# An antibody Fv against a glutaredoxin-like domain

The binder covers a patch of loops and helices on a glutaredoxin-like domain from Pseudomonadota, where acidic side chains lie among aromatic and basic ones. Structures and outcomes here are all computed, with no binding measured.

Target: MKPKLTVLSREYCHLCHEMIAALQQLQGRFSFEVEVVDVDRHPALEAKWGDKVPVLLDGEIEICHYHLNVEALDARLARMK

Starting Fv: VH: EVQLVESGGDLVKPGGSLKLSCAASGFDFKYFYLSWVRQTPDKRLEWVATIGYDGSDTYYPDSVKGRFTISRDNAKNTLYLQMSSLKSEDSAMYYCARLRHGHPPGLAYWGQGTLVTVSA VL: DIVMTQSPSSLTVTAGEKVTMSCTSSQSLLDEKKNRNILTWYQQKPGQPPKVLIYWASKRASGVPDRFTGSGSGTDFTLTISSVQAEDLAVYYCQNGSLNSVTFGGGTKLELK

Modelled complex:
């Protein structure tokens, strides 16, 4: 079963587009799925994470924010085996 | 907590120059767009300048373009406004303000302001 | 430049009353691709800097009470306070734009009797 990761994002966010694109490229090397969530549609998420978007999450665990951290992602995926 | 603290406001004569500073804390400064907005004595708000993450993107209205320069020092978490050729209509309270991350509309956080008076 | 016009310039009301104020723009603020109106409402209480109330014409900022409602689209926008409280004494401003073309309305001052 592939891990499913979440990217917290919002409209008009250049850094968000960069992180999503980087994750898409890494899906050729790593096995995971990505769900993109718009924080502006979820008040609780906006309150907690709005200043950190884009945020890469595994459930409630933050892997990284602003820029993709490939080492952190790799380490997190290794724990899911 | 997000804090923005402006300084450098003063009384200057027409044609003079002044440099404003804004010390920022409580957020990762280099990942946010920042603006200067001024409030004139009649309480009107006027946007003055906006600067992007690394300082390469700068935006000005025609009323200050060529006279004002916005800049930032990400190592010092400080925003600047260099003003020159000052006119009486530049008299205002100058606010430093931070956008929501990802440059959506709206200035989410504002400082308390620094007063600039241009008078003969 | 887009001209933002607010009316009325001043209101005096009794606590508990419903208040409506207007903001109009000289050009449409609708981003048709995103279906978003690029309009922000601010509240400025005496002696304080402005504070965001409403993003996108209608989305309340975090912590803003339900009595504040933004509405409208295109060129005509409204801020409504359903039951005015004493702490709502302020000047209210609308703003278009975000980065490179930002203008504010002239403000509506709200006072209580």
């Amino acid at each position: 079963m592939k891990p499913k990761l979440t990217v917290l994002s919002r409209e008009y966010c250049h850094l968000c587009h960069e992180m999503i694109a980087a994750l898409q490229q890494l899906q050729g090397r790593f096995s995971f799925e990505v769900e993109v969530v718009d924080v502006d549609r979820h008040p609780a998420l906006e309150a907690k994470w709005g200043d950190k978007v884009p945020v890469l999450l595994d459930g409630e665990i933050e892997i990284c924010h602003y820029h993709l951290n490939v080492e952190a992602l790799d380490a997190r995926l290794a724990r899911m085996k | 907590e997000v804090q923005l603290v402006e300084s450098g406001g003063d009384l200057v004569k027409p044609g003079g120059s002044l440099k404003l500073s804004c010390a920022a804390s409580g957020f990762d400064f280099k990942y946010f767009y920042l603006s200067w907005v001024r409030q004139t004595p009649d309480k009107r708000l006027e946007w003055v300048a906006t600067i992007g993450y690394d300082g390469s993107d700068t935006y000005y209205p025609d009323s200050v373009k060529g006279r004002f320069t916005i800049s930032r020092d990400n190592a010092k978490n400080t925003l600047y406004l260099q003003m020159s050729s000052l006119k009486s209509e530049d008299s205002a309270m100058y606010y430093c303000a931070r956008l929501r991350h990802g440059h959506p509309p709206g200035l989410a956080y504002w400082g308390q302001g620094t007063l600039v008076t241009v008078s003969a | 430049d887009i001209v933002m016009t607010q009316s009325p310039s001043s209101l005096t009301v009794t606590a508990g009353e419903k208040v409506t104020m207007s903001c109009t723009s000289s050009q449409s603020l609708l981003d048709e691709k995103k279906n978003r109106n690029i309009l922000t409402w601010y509240q400025q209480k005496p002696g304080q800097p402005p504070k965001v109330l409403i993003y996108w014409a209608s989305k309340r900022a975090s912590g803003v009470p339900d009595r504040f409602t933004g509405s409208g689209s295109g060129t005509d926008f409204t801020l409504t306070i359903s039951s005015v409280q004493a702490e709502d004494l302020a000047v209210y401003y609308c703003q278009n734009g975000s980065l490179n073309s930002v203008t504010f309305g002239g403000g509506t001052k709200l006072e209580l009797k």

Numbering is sequential along each chain. Binder residues carry VH or VL; unlabelled residues are the target's. Each round mutates the template, the best design so far.

## CDR-H3 and the surface around Asp51

Round 1. With VH R98T and H101M, would the binder be predicted to lose grip?

Result: Yes, its modelled grip loosens greatly. In the template, VH Arg98 forms a salt bridge with Asp51, and VH His101 hydrogen-bonds to the Arg10 and Val53 backbones. Neither replacement is charged, and the variant has no reliable placement.

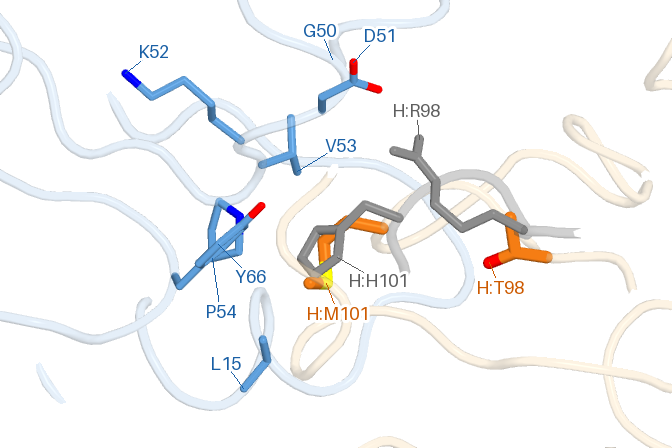
VH R98T and H101M near Asp51, Val53 and Tyr66, with old side chains gray, new ones orange and target residues blue. These views use one predicted model apiece and draw its polar contacts as dashes; some don't hold up in repeat predictions, and the text doesn't count them.

Round 2. Do VH H101N and P105H leave the binder less sticky in the model?

Result: No, it is predicted to be stickier, and becomes the template. The smaller VH Asn101 keeps only the Val53 backbone bond. VH His105 meets Arg10 and hydrogen-bonds to Asp40, where proline had no lasting contact. VH Arg100 trades its Asp40 salt bridge for one with Asp51. Either mutation could explain the gain.

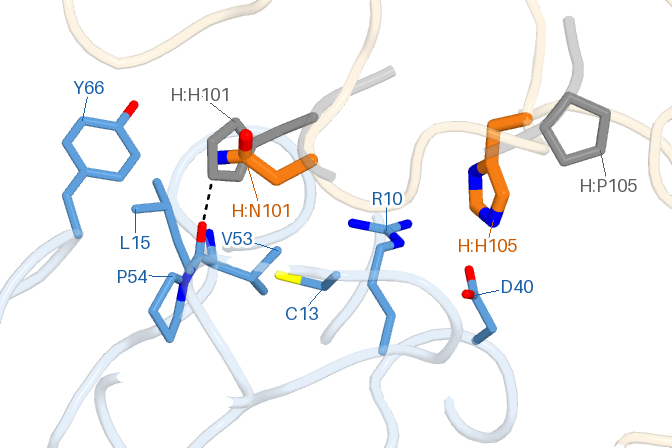
VH H101N and P105H near Arg10, Asp40 and Val53.

Round 3. Do VH R100N, VH G102N and VL R36K make a better predicted binder?

Result: No, a worse one. VH Arg100 loses its salt bridges to Glu46 and Asp51, and VL Lys36, though still positive, misses the one to Glu11. VH Asn102, like glycine, only grazes the target.

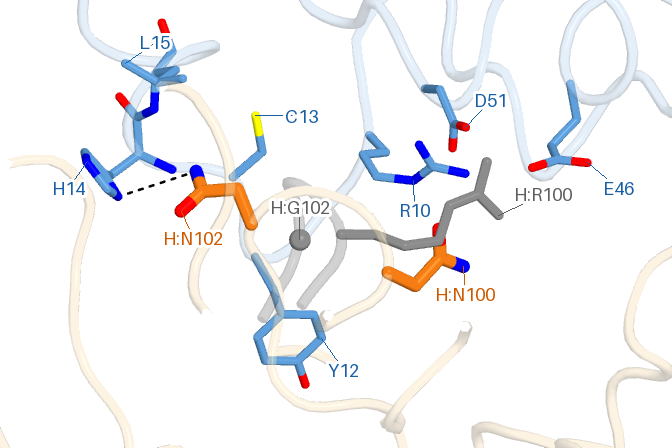
VH R100N and G102N near Arg10, Glu46 and Asp51.

## CDR-L1 and Tyr12

Round 4. After VL D31G, R36V and I38F, how well should the modelled binder bind?

Result: Probably far less well. VL Val36 and Phe38 still touch Tyr12, but VL Asp31's hydrogen bond to it goes, as does the Glu11 salt bridge. Nonpolar contact alone may not satisfy this loop.

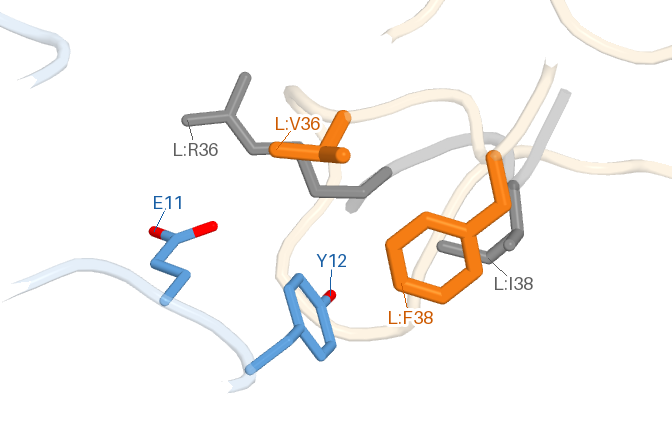
VL R36V and I38F beside Glu11 and Tyr12.

Round 5. Do VH Y53V and VL I38L make the binder stickier in prediction?

Result: No, less sticky. VL Leu38 rests against Tyr12 as isoleucine did, but in CDR-H2 the short valine cannot keep VH Tyr53's contact with Leu15, a plausible cost.

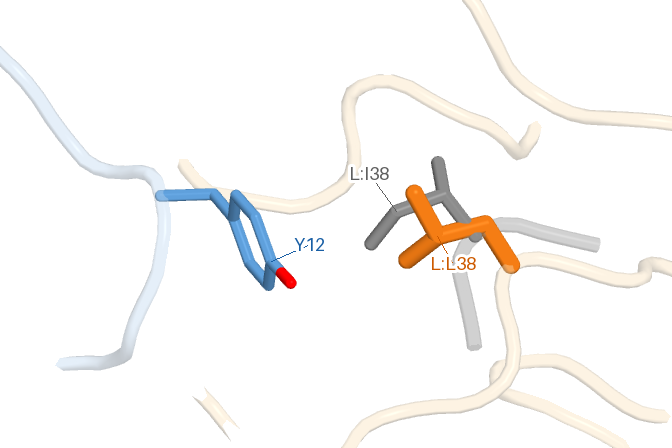
VL I38L beside Tyr12.

## The VH side of the site

Round 6. Could VH Y31I, R100W and G102E tighten the predicted hold?

Result: No, it is far looser, with no dependable binding position. The mutations remove CDR-H1's tyrosine from Leu15, Tyr66 and His67, replace the arginine that pairs with Glu46 and Asp51, and add an acid. Their effects cannot be separated.

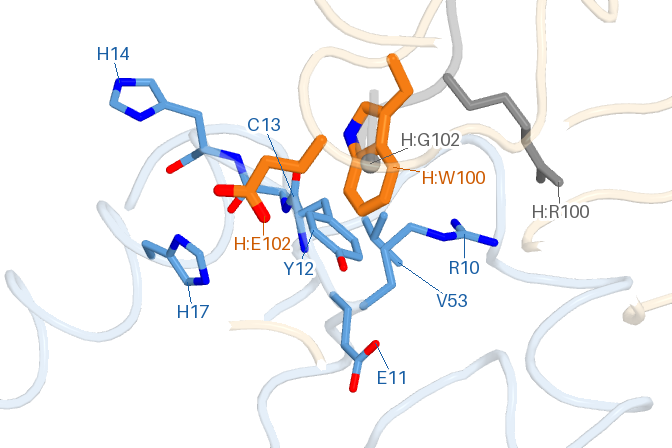
VH R100W and G102E, overlaid on the template's pose, near Arg10, Cys13 and His14.

Round 7. Would VH R98N and N101W cost the binder grip in the model?

Result: Yes, its predicted grip loosens sharply, and its placement is uncertain. As in round 1, Asp51 loses its VH Arg98 partner. Tryptophan may also be too bulky where asparagine bonded to the Val53 backbone.

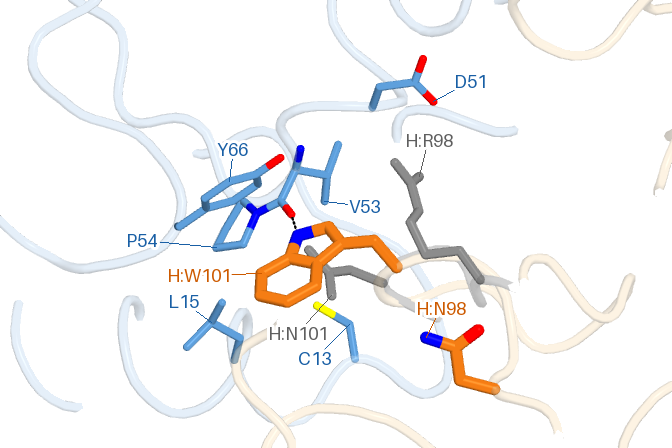
VH R98N and N101W near Asp51, Val53 and Tyr66.

Round 8. With VH R98G, VH R100L and VL K34S, is the binder expected to become less sticky?

Result: Yes, much less in the model, which finds no convincing complex. Both arginines facing Glu46 and Asp51 are gone, along with the lysine against Tyr12. Leaving those acids unpaired is a likely cause.

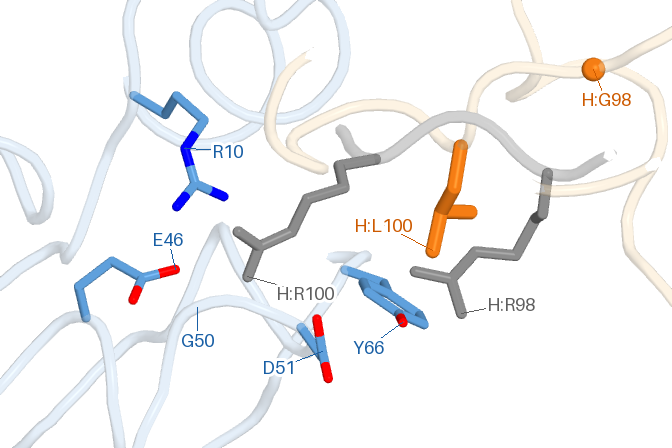
VH R98G and R100L near Glu46 and Asp51.

## The Glu11 loop and its neighbours

Round 9. Do VL K34Y and R36K improve predicted binding?

Result: No, they make it far worse. VL Tyr34 keeps contact with Tyr12, but VL Lys36 only brushes the loop. The Glu11 salt bridge and VL Asp31's hydrogen bond to Tyr12 both disappear, so conserving charge does not conserve the contacts.

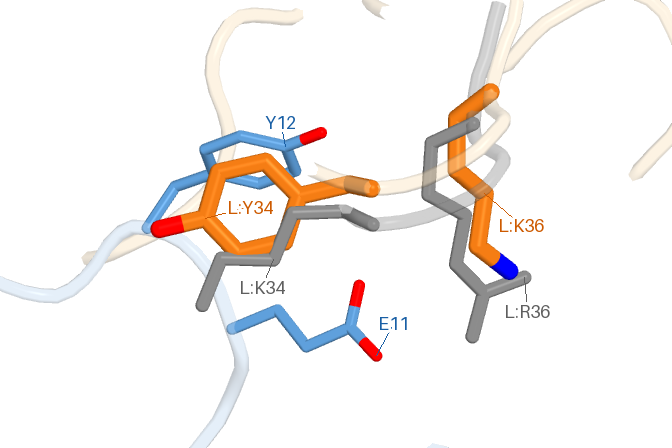
VL K34Y and R36K beside Glu11 and Tyr12.

Round 10. How does predicted binding fare after VH N101L, VH Y109W and VL K59H?

Result: It is probably weaker. VH Leu101 lies against Asp51, Lys52 and Val53 and bonds to Arg10 through backbone, but three hydrogen-bonding partners go: VH Asn101 for Val53, VH Tyr109 for Asp51 and VL Lys59 for Asp40. The added packing apparently does not compensate.

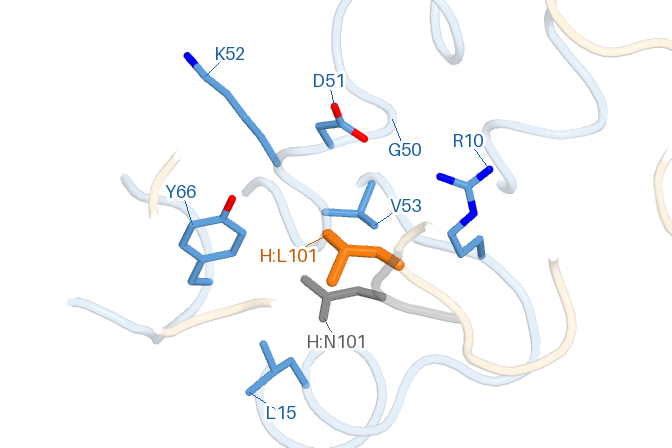
VH N101L near Arg10, Asp51, Lys52 and Val53.

Round 11. Do VH G102E and VL R36L make the modelled binder stickier?

Result: Yes, it is predicted to be stickier, and both mutations enter the template. VH Glu102 reaches Cys13 and hydrogen-bonds to the His14 backbone, a plausible fit for a carboxylate near a helix's start. VL Leu36 lies against Glu11 and Tyr12 without a salt bridge, so that bridge is dispensable here. VH Asn101 gains a hydrogen bond to Arg10, while VH Arg100 releases Asp51. G102E also appeared in round 6, suggesting its companions caused that loss.

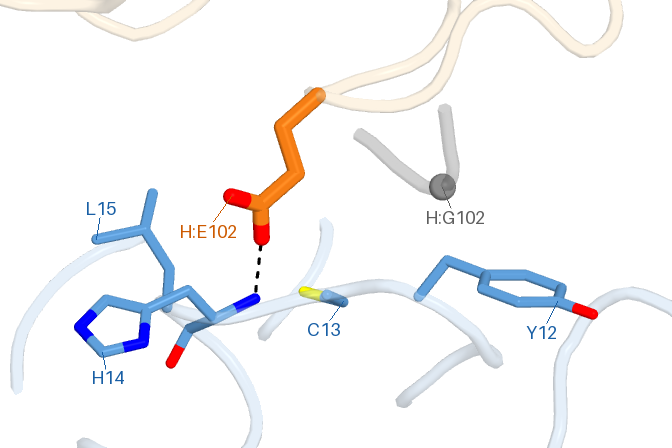
VH G102E near Cys13 and His14, with the previous binder overlaid on the new pose.

## The rim, from Tyr66 to Asp40

Round 12. Could VH Y31G, VH F32L and VL Y55D give a tighter computed hold?

Result: No, a far looser one, without a trustworthy pose. Aromatic rings vanish from Tyr66, His67 and Asp51. VL Tyr55, a framework residue that hydrogen-bonded to Asp40, becomes an acid that may repel it.

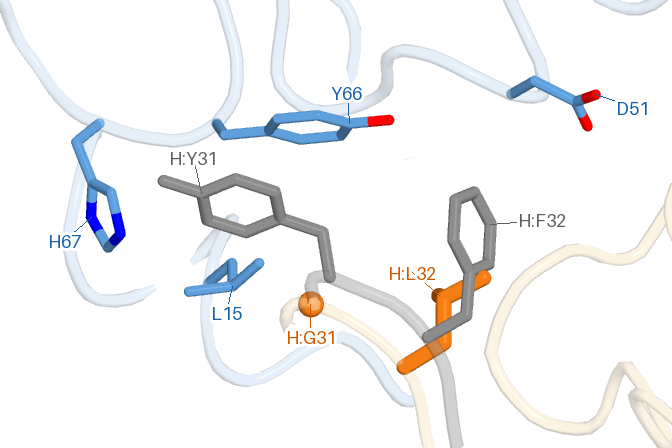
VH Y31G and F32L, overlaid on the template's pose, near Asp51, Tyr66 and His67.

Round 13. Would the predicted grip slacken with VL K59R and A61Y in CDR-L2?

Result: Yes, greatly. VL Arg59 keeps the Asp40 backbone bond and adds Pro43 contact and a Glu46 salt bridge; VL Tyr61, like alanine, finds no steady partner. VL Tyr55's hydrogen bond to Asp40 and some CDR-L1 packing are lost, but the contacts hardly explain so large a drop.

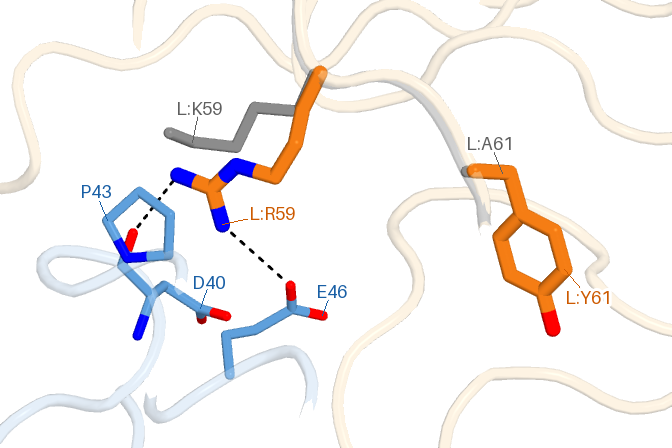
VL K59R and A61Y near Asp40, Pro43 and Glu46, with the template overlaid on the variant's pose.

Round 14. Do VL D31Y and S62L reduce the binder's expected stickiness?

Result: Yes, the model makes it much less sticky. VL Leu62 gains firmer contact with Ala47, but VL Tyr31 merely leans on Tyr12 where aspartate made a hydrogen bond. Rounds 4 and 9 also lost that bond, suggesting it matters.

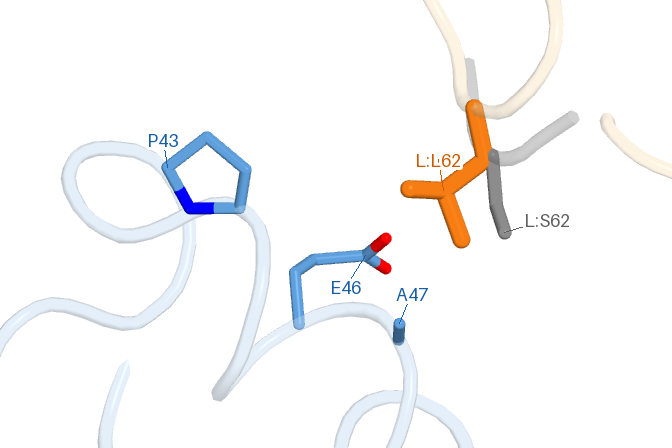
VL S62L near Pro43, Glu46 and Ala47.

## CDR-H3 and CDR-L1 around Tyr12

Round 15. Do VH L99N, VH P104R and VL K34H yield a better predicted binder?

Result: Yes, and it becomes the template. VH Arg104 settles against Tyr12, which proline did not steadily reach; arginine's flat, charged tip suits aromatic rings. VL His34 replaces lysine's Glu11 salt bridge with a hydrogen bond and stays against Tyr12. VH position 99 has no lasting contact either way. Credit belongs to the set.

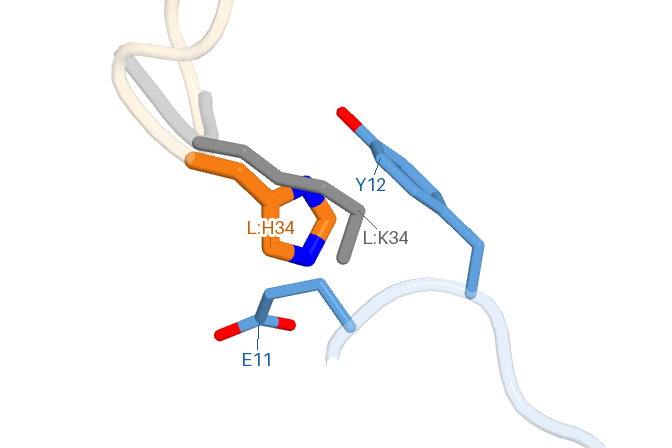
VL K34H beside Glu11 and Tyr12.

Round 16. After VH R100Y, VH H105E and VL D31N, how well is the binder predicted to bind?

Result: Probably far less well, with no settled position. The mutations remove the arginine paired with Glu46, put an acid where histidine bonded to the Glu11 backbone, and neutralize Tyr12's aspartate partner. Any could contribute.

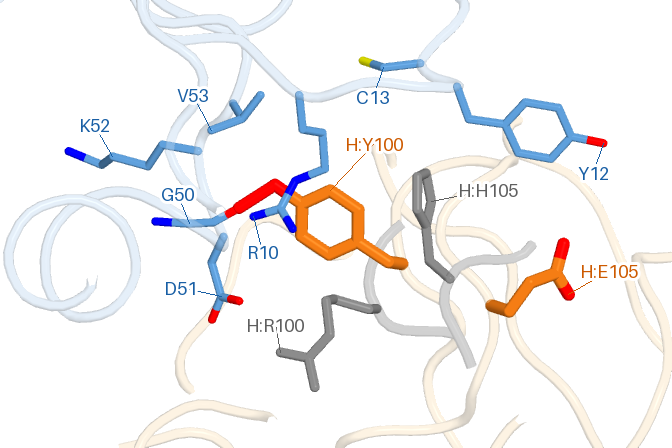
VH R100Y and H105E near Arg10, Tyr12 and Asp51.

Round 17. Do VH R104Y and VL L36A increase predicted stickiness?

Result: No, they lower it. VH Tyr104 still meets Tyr12, but VL Ala36 loses Glu11 and scarcely reaches Tyr12. Lost packing or lost charge could be responsible.

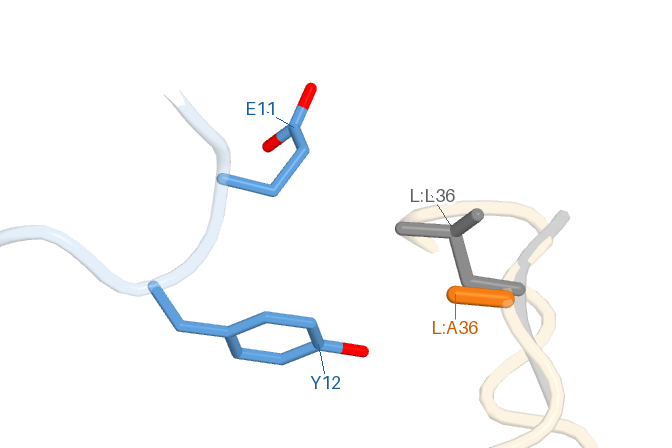
VL L36A beside Glu11 and Tyr12.

## What the target wants

The best design comes from round 15 and is predicted to bind far better than the start. It carries VH L99N, H101N, G102E, P104R and P105H, with VL K34H and R36L.

Final Fv: VH: EVQLVESGGDLVKPGGSLKLSCAASGFDFKYFYLSWVRQTPDKRLEWVATIGYDGSDTYYPDSVKGRFTISRDNAKNTLYLQMSSLKSEDSAMYYCARNRNEHRHGLAYWGQGTLVTVSA VL: DIVMTQSPSSLTVTAGEKVTMSCTSSQSLLDEKHNLNILTWYQQKPGQPPKVLIYWASKRASGVPDRFTGSGSGTDFTLTISSVQAEDLAVYYCQNGSLNSVTFGGGTKLELK

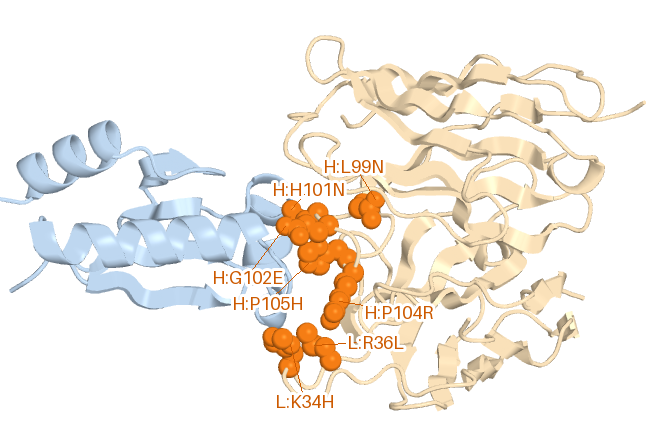
The final complex, with the target pale blue, the binder pale orange and side chains changed from the start as orange spheres.

The predictions favor arginines at VH 98 and 100, paired with Asp51 and Glu46. Every variant replacing either loses, though always alongside other mutations. Nearby, they favor a small polar residue at VH 101 for Arg10 and glutamate at VH 102 for Cys13 and His14.

Around Glu11 and Tyr12, they favor enclosure with hydrogen bonds: aspartate at VL 31, histidines at VL 34 and VH 105, arginine at VH 104 and sizeable aliphatic residues at VL 36 and 38. At the rim, they favor aromatics at VH 31, 32 and 53 against Leu15, Asp51, Tyr66 and His67, with VL Tyr55 and Lys59 holding Asp40.

They argue against neutralizing the arginines, shrinking the rim aromatics, placing an acid beside Asp40 and trading Tyr12's hydrogen bond for bulk. An extra salt bridge alone does not guarantee stronger predicted binding.